The target was a response regulator from Solirubrobacterales.

Target sequence: MSRVLVVDDDPDIVDLLRLRLELAGHTVRTASNGELGWEAILDEVPDLAVLDVSMPRLDGLSLTRRLRGHAETAGLPILVLTAAVQTADAENAIAAGATAYAKKPFSPKALALRVQAMLEDPGA

Starting nanobody: QVQLVESGGGLVQPGGSLRLSCAASGFKFSYYNMYWVRQAPGKGPEWLSHMFGNGNYTKYTDSVKGRFTISRDNAKNTLYLQMNSLKPDDTAVYYCVAASMGIVPERYWGQGTQVTVSS

A model of the two together, with the target as the first chain:
Amino acid sequence: MSRVLVVDDDPDIVDLLRLRLELAGHTVRTASNGELGWEAILDEVPDLAVLDVSMPRLDGLSLTRRLRGHAETAGLPILVLTAAVQTADAENAIAAGATAYAKKPFSPKALALRVQAMLEDPGA
Amino acid sequence: QVQLVESGGGLVQPGGSLRLSCAASGFKFSYYNMYWVRQAPGKGPEWLSHMFGNGNYTKYTDSVKGRFTISRDNAKNTLYLQMNSLKPDDTAVYYCVAASMGIVPERYWGQGTQVTVSS
């Protein structure tokens, strides 16, 4: 049982991820943009964050860098959701300090398994 | 084929220093999170330090903060652990670990190198 925050401005992605992660036994909070995600994390630091790259206001890579620069969240496991269009997207996620990345479209089952692995193991 | 080979362990007096190396091959080094893990006799593994892929972000466990420094040289595919102010409690086998960042988790362990801190 872990607390997961999902930050994505696409309500269909949010609903899909919440459903799958809750079925896996996690407690899920959501935010619809990077600034709301930042505020939610400051209110209560989750055990893991799933961040979409392309969001209004504060994008997912900028949020990742901000979290890494903040002492209370510097070690937070972060899974970044990237567009599948360019190989540069994975390199950008790595450079921003993401723990892991998944390309869209993604398998909800594979993503839930990746999240579980990241929660069980500091090196996941 | 993936390989991680640690070196640089040995016997050292308390207060001394050692530098461990981990040579990596068979994967794109910059795409993996890198860790040092140690296991002392009769204890579970202790994850000492964590370096995200390109080396911009690092994390240390409290027991080694300020004494140990993790670094990587992506051009040489090598991870390092500089260990200063060594204590007898640092005696352990030290492992290099690489973890993939993609959707499918992959993890590789080296064979380990012994560090013994003793008078």
């Amino acid at each position: 049982m872990s607390r997961v925050l999902v930050v994505d401005d696409d309500p269909d992605i949010v609903d899909l991820l919440r459903l799958r992660l809750e079925l896996a036994g996690h407690t899920v909070r959501t935010a619809s943009n990077g600034e709301l995600g930042w505020e939610a994390i400051l209110d209560e630091v989750p055990d893991l964050a799933v961040l979409d790259v392309s969001m209004p206001r504060l994008d997912g890579l900028s949020l990742t860098r901000r979290l890494r620069g903040h002492a209370e969240t510097a070690g937070l496991p972060i899974l970044v959701l990237t567009a599948a269009v360019q190989t540069a997207d994975a390199e950008n996620a790595i450079a921003a300090g993401a723990t892991a990345y998944a390309k869209k479209p993604f398998s909800p089952k594979a993503l839930a398994l990746r999240v579980q692995a990241m929660l069980e193991d500091p090196g996941a | 084929q993936v390989q991680l080979v640690e070196s640089g362990g040995g016997l050292v007096q308390p207060g001394g220093s050692l530098r461990l190396s981990c040579a990596a091959s068979g994967f794109k080094f910059s795409y993996y999170n890198m860790y040092w893990v140690r296991q002392a006799p009769g204890k579970g593994p202790e994850w000492l330090s964590h370096m995200f892929g390109n080396g911009n972000y690092t994390k240390y466990t409290d027991s080694v903060k300020g004494r140990f420094t993790i670094s990587r040289d992506n051009a040489k595919n090598t991870l390092y652990l500089q260990m200063n102010s060594l204590k007898p409690d640092d005696t352990a086998v030290y492992y290099c670990v690489a973890a993939s960042m993609g959707i499918v988790p992959e993890r590789y362990w080296g064979q380990g190198t012994q560090v013994t801190v003793s008078s």

All structures and binding effects here were computed, and none was tested experimentally.

The first candidate combined p.Asn54Phe in CDR2 with p.Gly102Met in CDR3 (numbered sequentially along the chain). Asn54 had grazed target Ile94 and Ala95, while the Gly102 backbone hydrogen-bonded to target Arg114. The pair scored below the starting design, which remained the baseline. No reliable pose emerged, so crowding by the larger side chains was only a guess.

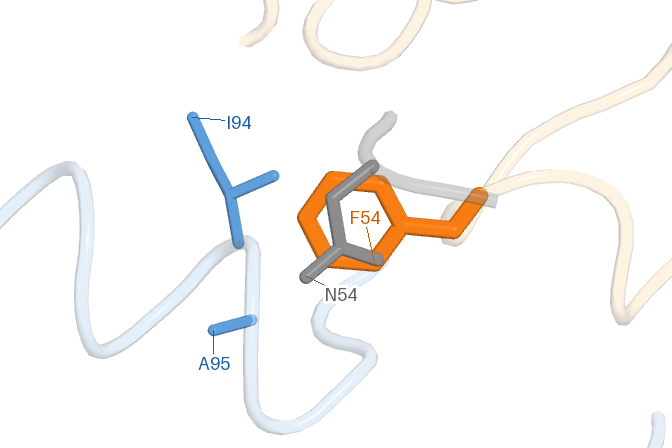
p.Asn54Phe near target Ile94 and Ala95, with the old side chain gray, the new one orange and target residues blue. Throughout, dashed lines are the polar contacts of just the one model drawn; only those that persist from model to model count as bonds in the text.

Next came p.Tyr57Asp, p.Met101Gln and p.Pro105Arg. Tyr57 had rested against target Arg68, Ala96 and Gly97, and Pro105 against target Arg114. Met101 had contacted target Ile94, Thr99 and Tyr101, pairing backbones with that tyrosine. Predicted binding was much weaker, and the complex could not be modeled with confidence. Lost hydrophobic packing or repulsion from target Arg114 may have contributed.

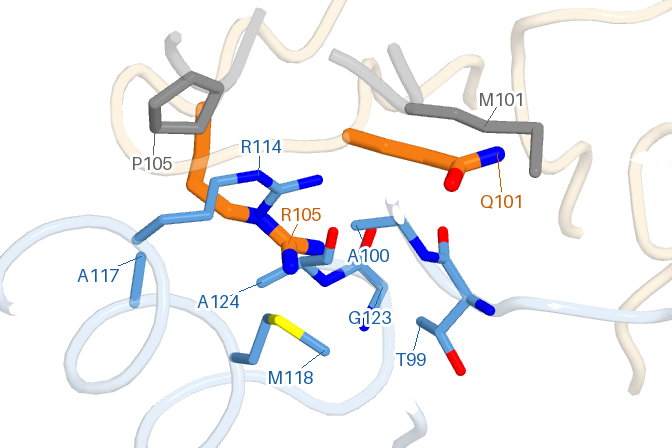
p.Met101Gln and p.Pro105Arg overlaid on the baseline pose, near target Thr99, Tyr101 and Arg114.

The CDR3 swaps p.Ile103Leu and p.Pro105Glu faced a target helix, where Ile103 had touched target Ala110, Leu111 and Arg114, and Pro105 that same arginine. This candidate scored far above the baseline and replaced it. Leu103 added contact with target Ala102 and a backbone hydrogen bond to the target strand at Tyr101, while Glu105 formed a salt bridge with target Arg114. Elsewhere, binder Tyr35 gained a hydrogen bond to target Asp121. Both strand pairing and charge matching plausibly helped.

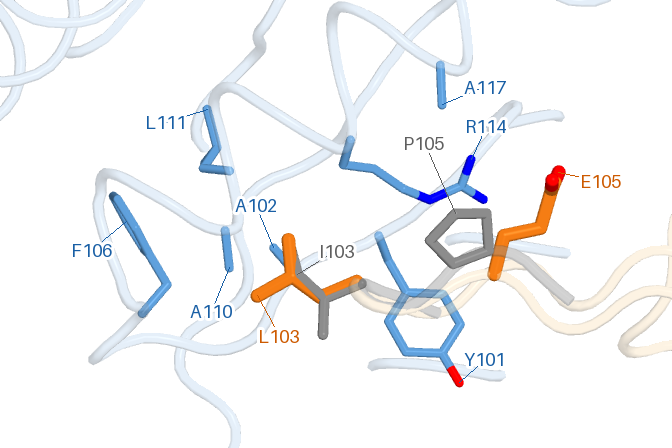
p.Ile103Leu and p.Pro105Glu beside target Tyr101, Ala102, Leu111 and Arg114.

With p.Leu103Asn and p.Glu105Arg, the residues supplying that packing and salt bridge changed again. The combination was predicted to be severely damaging. Asn103 only skimmed target Arg114, and Arg105 lay against target Ala117. A polar amide probably suited the hydrophobic patch poorly, and reversing the charge removed the attraction to the target's arginine.

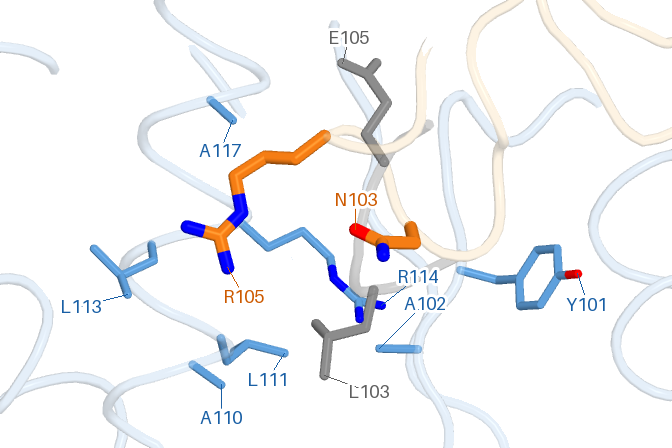
p.Leu103Asn and p.Glu105Arg near target Leu111, Arg114 and Ala117.

In CDR1, p.Tyr31His and p.Asn33His were tried together. Tyr31 had touched target Glu91 and Ile94, hydrogen-bonding to the glutamate, and Asn33 had bonded to the backbone of target Thr99. The candidate was predicted to bind more tightly and became the baseline. The histidines preserved those interactions, and His33 also packed against target Thr99. Compact polar rings may have fitted well here, though neither swap was tested alone.

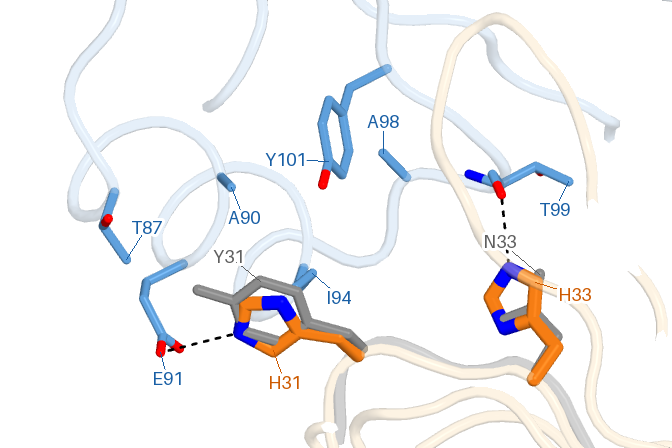
p.Tyr31His and p.Asn33His with target Glu91, Ile94 and Thr99.

Another candidate joined p.Gly53Ala and p.Gly102Thr with the reversion p.Leu103Ile. Gly53 had lacked a steady contact, Gly102 had bonded through its backbone to target Arg114, and Leu103 had spanned the target's strand and helix. The set was predicted to be advantageous and was carried forward. Ala53 brushed target Ile94, while Thr102 kept the backbone bond and added packing against target Tyr101, a possible source of the gain. Ile103 retained the strand pairing, which therefore did not require leucine.

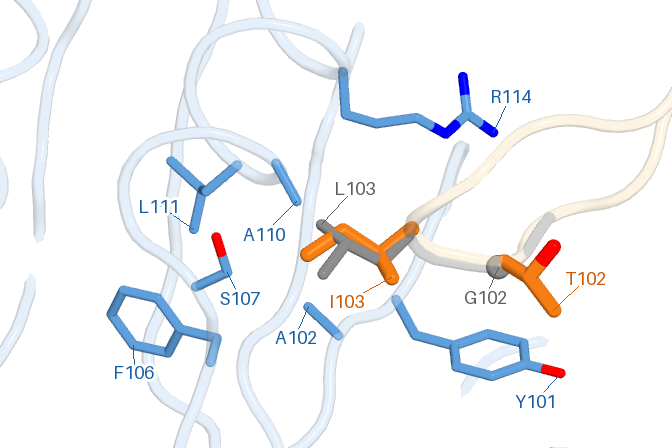
p.Leu103Ile and p.Gly102Thr beside target Tyr101, Ala102, Leu111 and Arg114.

The swaps p.Tyr35His, p.Asn54Leu and p.Glu105Gln followed. Tyr35 had hydrogen-bonded to target Asp121, Asn54 to the backbone of target Ile94 and Ala95, and Glu105 had paired with target Arg114. The result scored far below the baseline. All three replacements still touched the target, but those hydrogen bonds and the salt bridge vanished, suggesting that packing alone could not replace them.

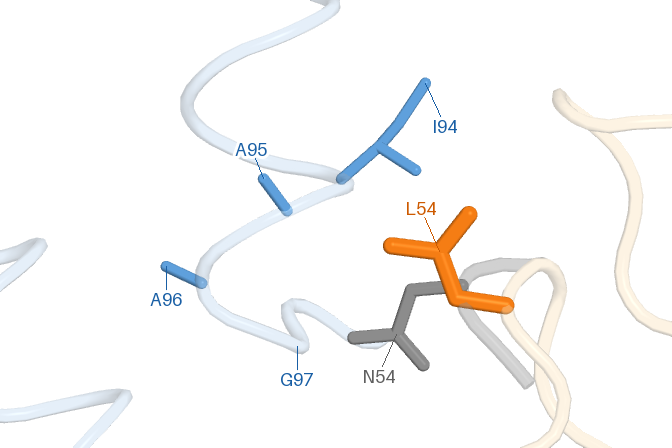
p.Asn54Leu next to target Ile94 and Ala95.

A related candidate carried p.Ser30Thr, p.Tyr35Phe and p.Asn54Leu, altering a slight contact with target Ile94 and the same two hydrogen-bonding side chains. It was predicted to bind much more weakly. Thr30 remained peripheral, Phe35 met target Pro122, and Leu54 leaned on target Ile94 and Ala95. With binder Glu105 unchanged, the missing hydroxyl and amide were the likeliest causes.

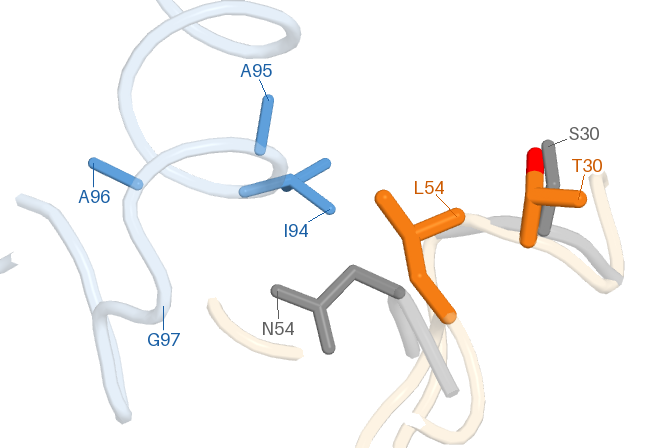
p.Asn54Leu and p.Ser30Thr around target Ile94 to Gly97.

Then p.Tyr35Phe was paired with p.Phe52Leu. Tyr35 had engaged target Asp121 and Gly123, and Phe52 target Arg68 and Gly97. This scored below the baseline. Leu52 kept the same partners, whereas Phe35 touched target Gly123 without bonding to the aspartate. That loss may have mattered, as may a close approach between the negative charges of binder Glu105 and target Asp121.

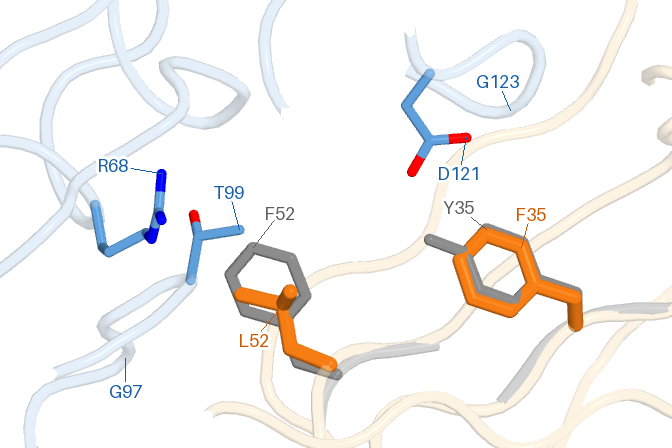
p.Phe52Leu and p.Tyr35Phe with target Arg68, Gly97, Asp121 and Gly123.

Both p.Tyr35Arg and p.Lys59Phe faced the target's C-terminal tail, where Tyr35 had bonded to target Asp121 and Lys59 to the backbone of target Ala124. Much weaker binding was predicted. Arg35 made a salt bridge with the aspartate, but Phe59 hardly reached the tail, and binder Glu105 lost its own bridge. The new charge pair apparently could not offset those losses.

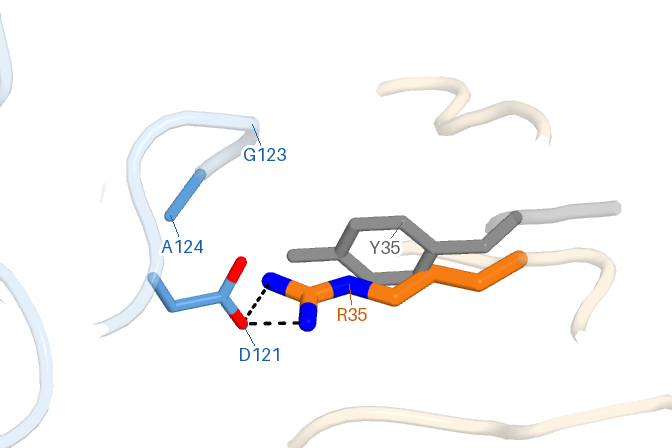
p.Tyr35Arg near target Asp121, Gly123 and Ala124.

Back in CDR3, p.Ser100Gln and p.Glu105Phe changed two partners of target Arg114, one bonded by its backbone and the other by charge. Together they were predicted to be damaging. Gln100 kept the backbone bond, and Phe105 spread over target Arg114, Ala117, Gly123 and Ala124. Broader packing seemingly did not repay the loss of the salt bridge and of the tail hydrogen bonds from binder Tyr35 and Lys59.

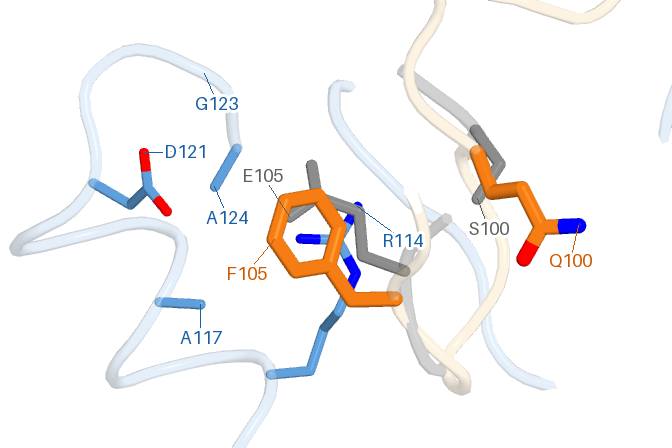
p.Glu105Phe and p.Ser100Gln beside target Arg114, Ala117, Gly123 and Ala124.

The pair p.Ser30Gly and p.Lys59Tyr replaced a serine at the fringe of target Ile94 and the lysine holding target Ala124. The baseline scored above this candidate. Gly30 stayed marginal, and Tyr59 settled against target Gly123, which binder Tyr35 and Trp47 no longer touched. The ring may have disturbed the tail while giving up a hydrogen bond.

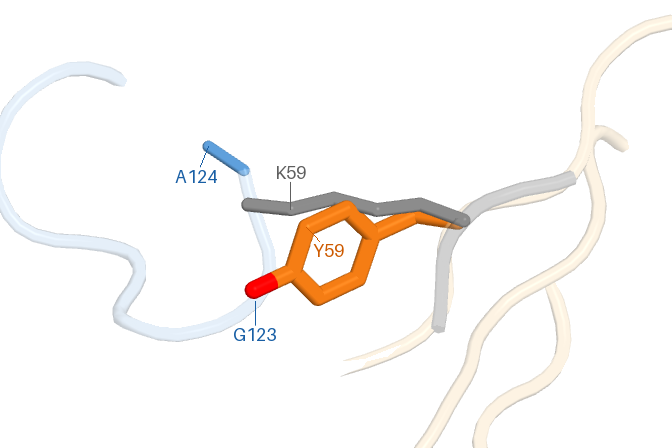
p.Lys59Tyr by target Gly123 and Ala124.

Next, p.His33Asn accompanied p.Thr58Ala. His33 had packed against target Thr99 and bonded to its backbone, while Thr58 had no lasting target partner. The swaps were predicted to be tolerated, with essentially no change, and the baseline stayed. Asn33 preserved the hydrogen bond and Ala58 remained out of contact, so the histidine's extra packing looked dispensable.

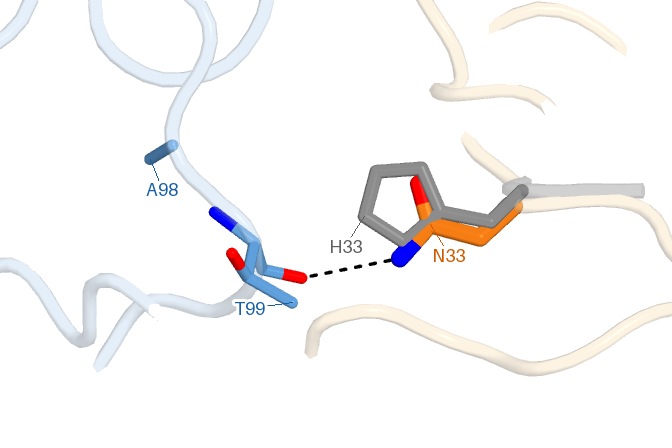
p.His33Asn alongside target Ala98 and Thr99.

In p.His33Gly with p.Thr102Ala, the side chains touching target Thr99 and Tyr101, respectively, were cut back. This candidate was predicted to bind more weakly. Gly33 made no steady contact, and Ala102 kept only its backbone bond to target Arg114. Either the lost hydrogen bond at binder position 33 or the reduced packing could have been responsible.

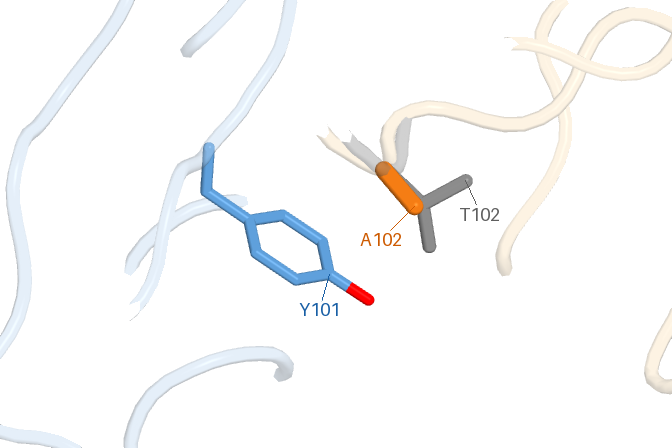
p.Thr102Ala next to target Tyr101.

The combination p.His50Ile, p.Ser100Tyr and p.Arg107Gly spanned CDR2 and CDR3. His50 had lightly touched target Gly123 and Ala124, the Ser100 backbone had bonded to target Arg114, and Arg107 had formed a salt bridge with target Asp121. It scored far below the baseline. Without a trustworthy pose, removal of that charge and the added tyrosine bulk remained tentative explanations.

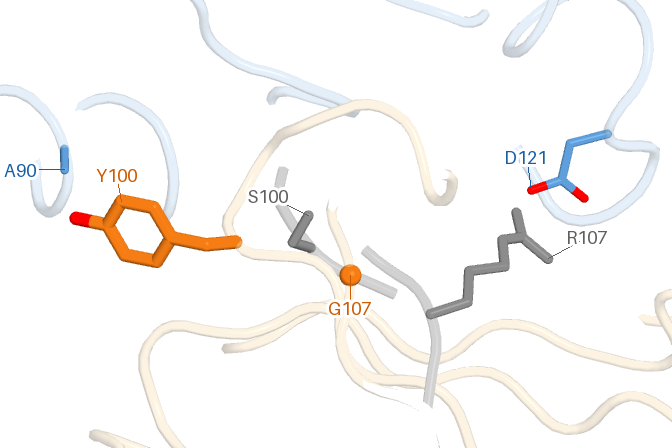
p.Ser100Tyr and p.Arg107Gly with target Ala90 and Asp121.

Two tyrosines changed in p.Tyr35Ser and p.Tyr57Leu. The former had contacted target Asp121 and Gly123, the latter the target loop at Ala74 and Gly75. The pair was predicted to be damaging. Ser35 lost steady contact and Leu57 only grazed the loop, probably because both lacked the reach of tyrosine.

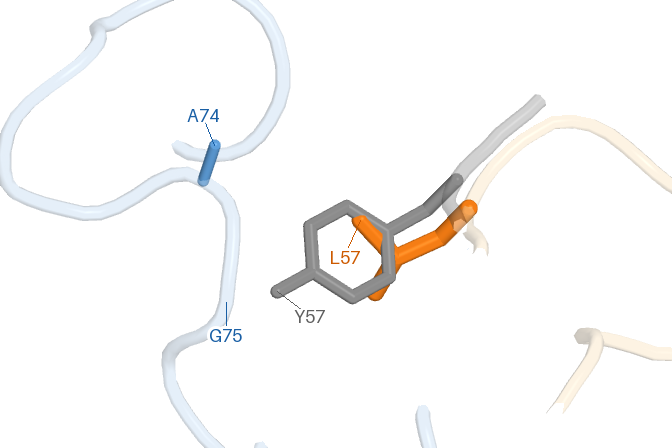
p.Tyr57Leu near target Ala74 and Gly75.

A further candidate brought together p.His31Tyr, p.Phe52Tyr and p.Ile103Arg. His31 had bonded to target Glu91, Phe52 had touched target Arg68 and Gly97, and Ile103 had nestled against target Ala102, Ala110 and Leu111. Predicted binding was far weaker. Tyr31 kept packing but lost the hydrogen bond, and Tyr52 gained one to target Thr99. Arg103 gave up the hydrophobic patch and strand pairing, while binder Ser100 and Glu105 lost hold of target Arg114. As with the earlier asparagine, a polar side chain at position 103 was a plausible, though not isolated, cause.

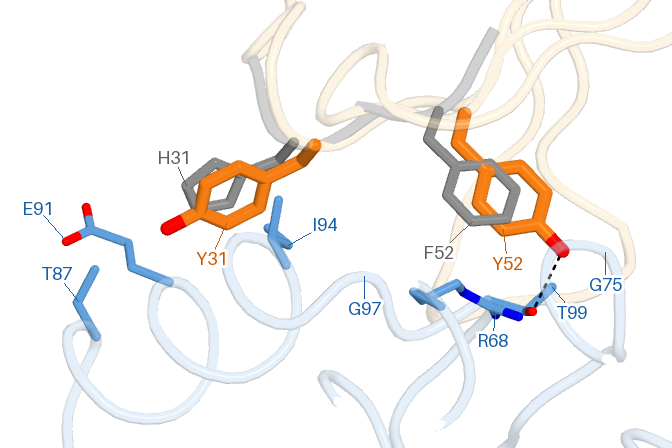
p.Phe52Tyr and p.His31Tyr among target Arg68, Glu91, Ile94 and Thr99.

The best design overall carried p.Tyr31His, p.Asn33His, p.Gly53Ala, p.Gly102Thr and p.Pro105Glu. It scored far above the start and had a confidently modeled interface.

Final sequence: QVQLVESGGGLVQPGGSLRLSCAASGFKFSHYHMYWVRQAPGKGPEWLSHMFANGNYTKYTDSVKGRFTISRDNAKNTLYLQMNSLKPDDTAVYYCVAASMTIVEERYWGQGTQVTVSS

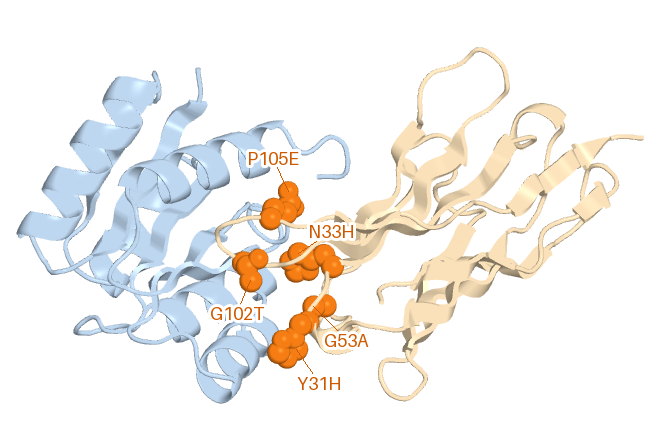
The final complex, with the target pale blue, the binder pale orange and side chains differing from the start as orange spheres.

The predictions favored a CDR3 that paired backbones with target Tyr101, using hydrophobic Met101 and Ile or Leu at 103, with Thr102 packing alongside. They also favored matched charges: binder Glu105 against target Arg114, and binder Arg107 against target Asp121. Around this core, the preferred binder residues offered hydrogen bonds (His31, His or Asn at 33, Tyr35, Asn54 and Lys59) or aromatic packing (Trp47, Phe52 and Tyr57).

Because swaps always came in groups, individual preferences remained inferences. The patterns to avoid were polar side chains at binder positions 101 and 103, loss of the negative charge at 105, replacement of Tyr35, and trading the hydrogen bonds at 54 or 59 for hydrophobic bulk.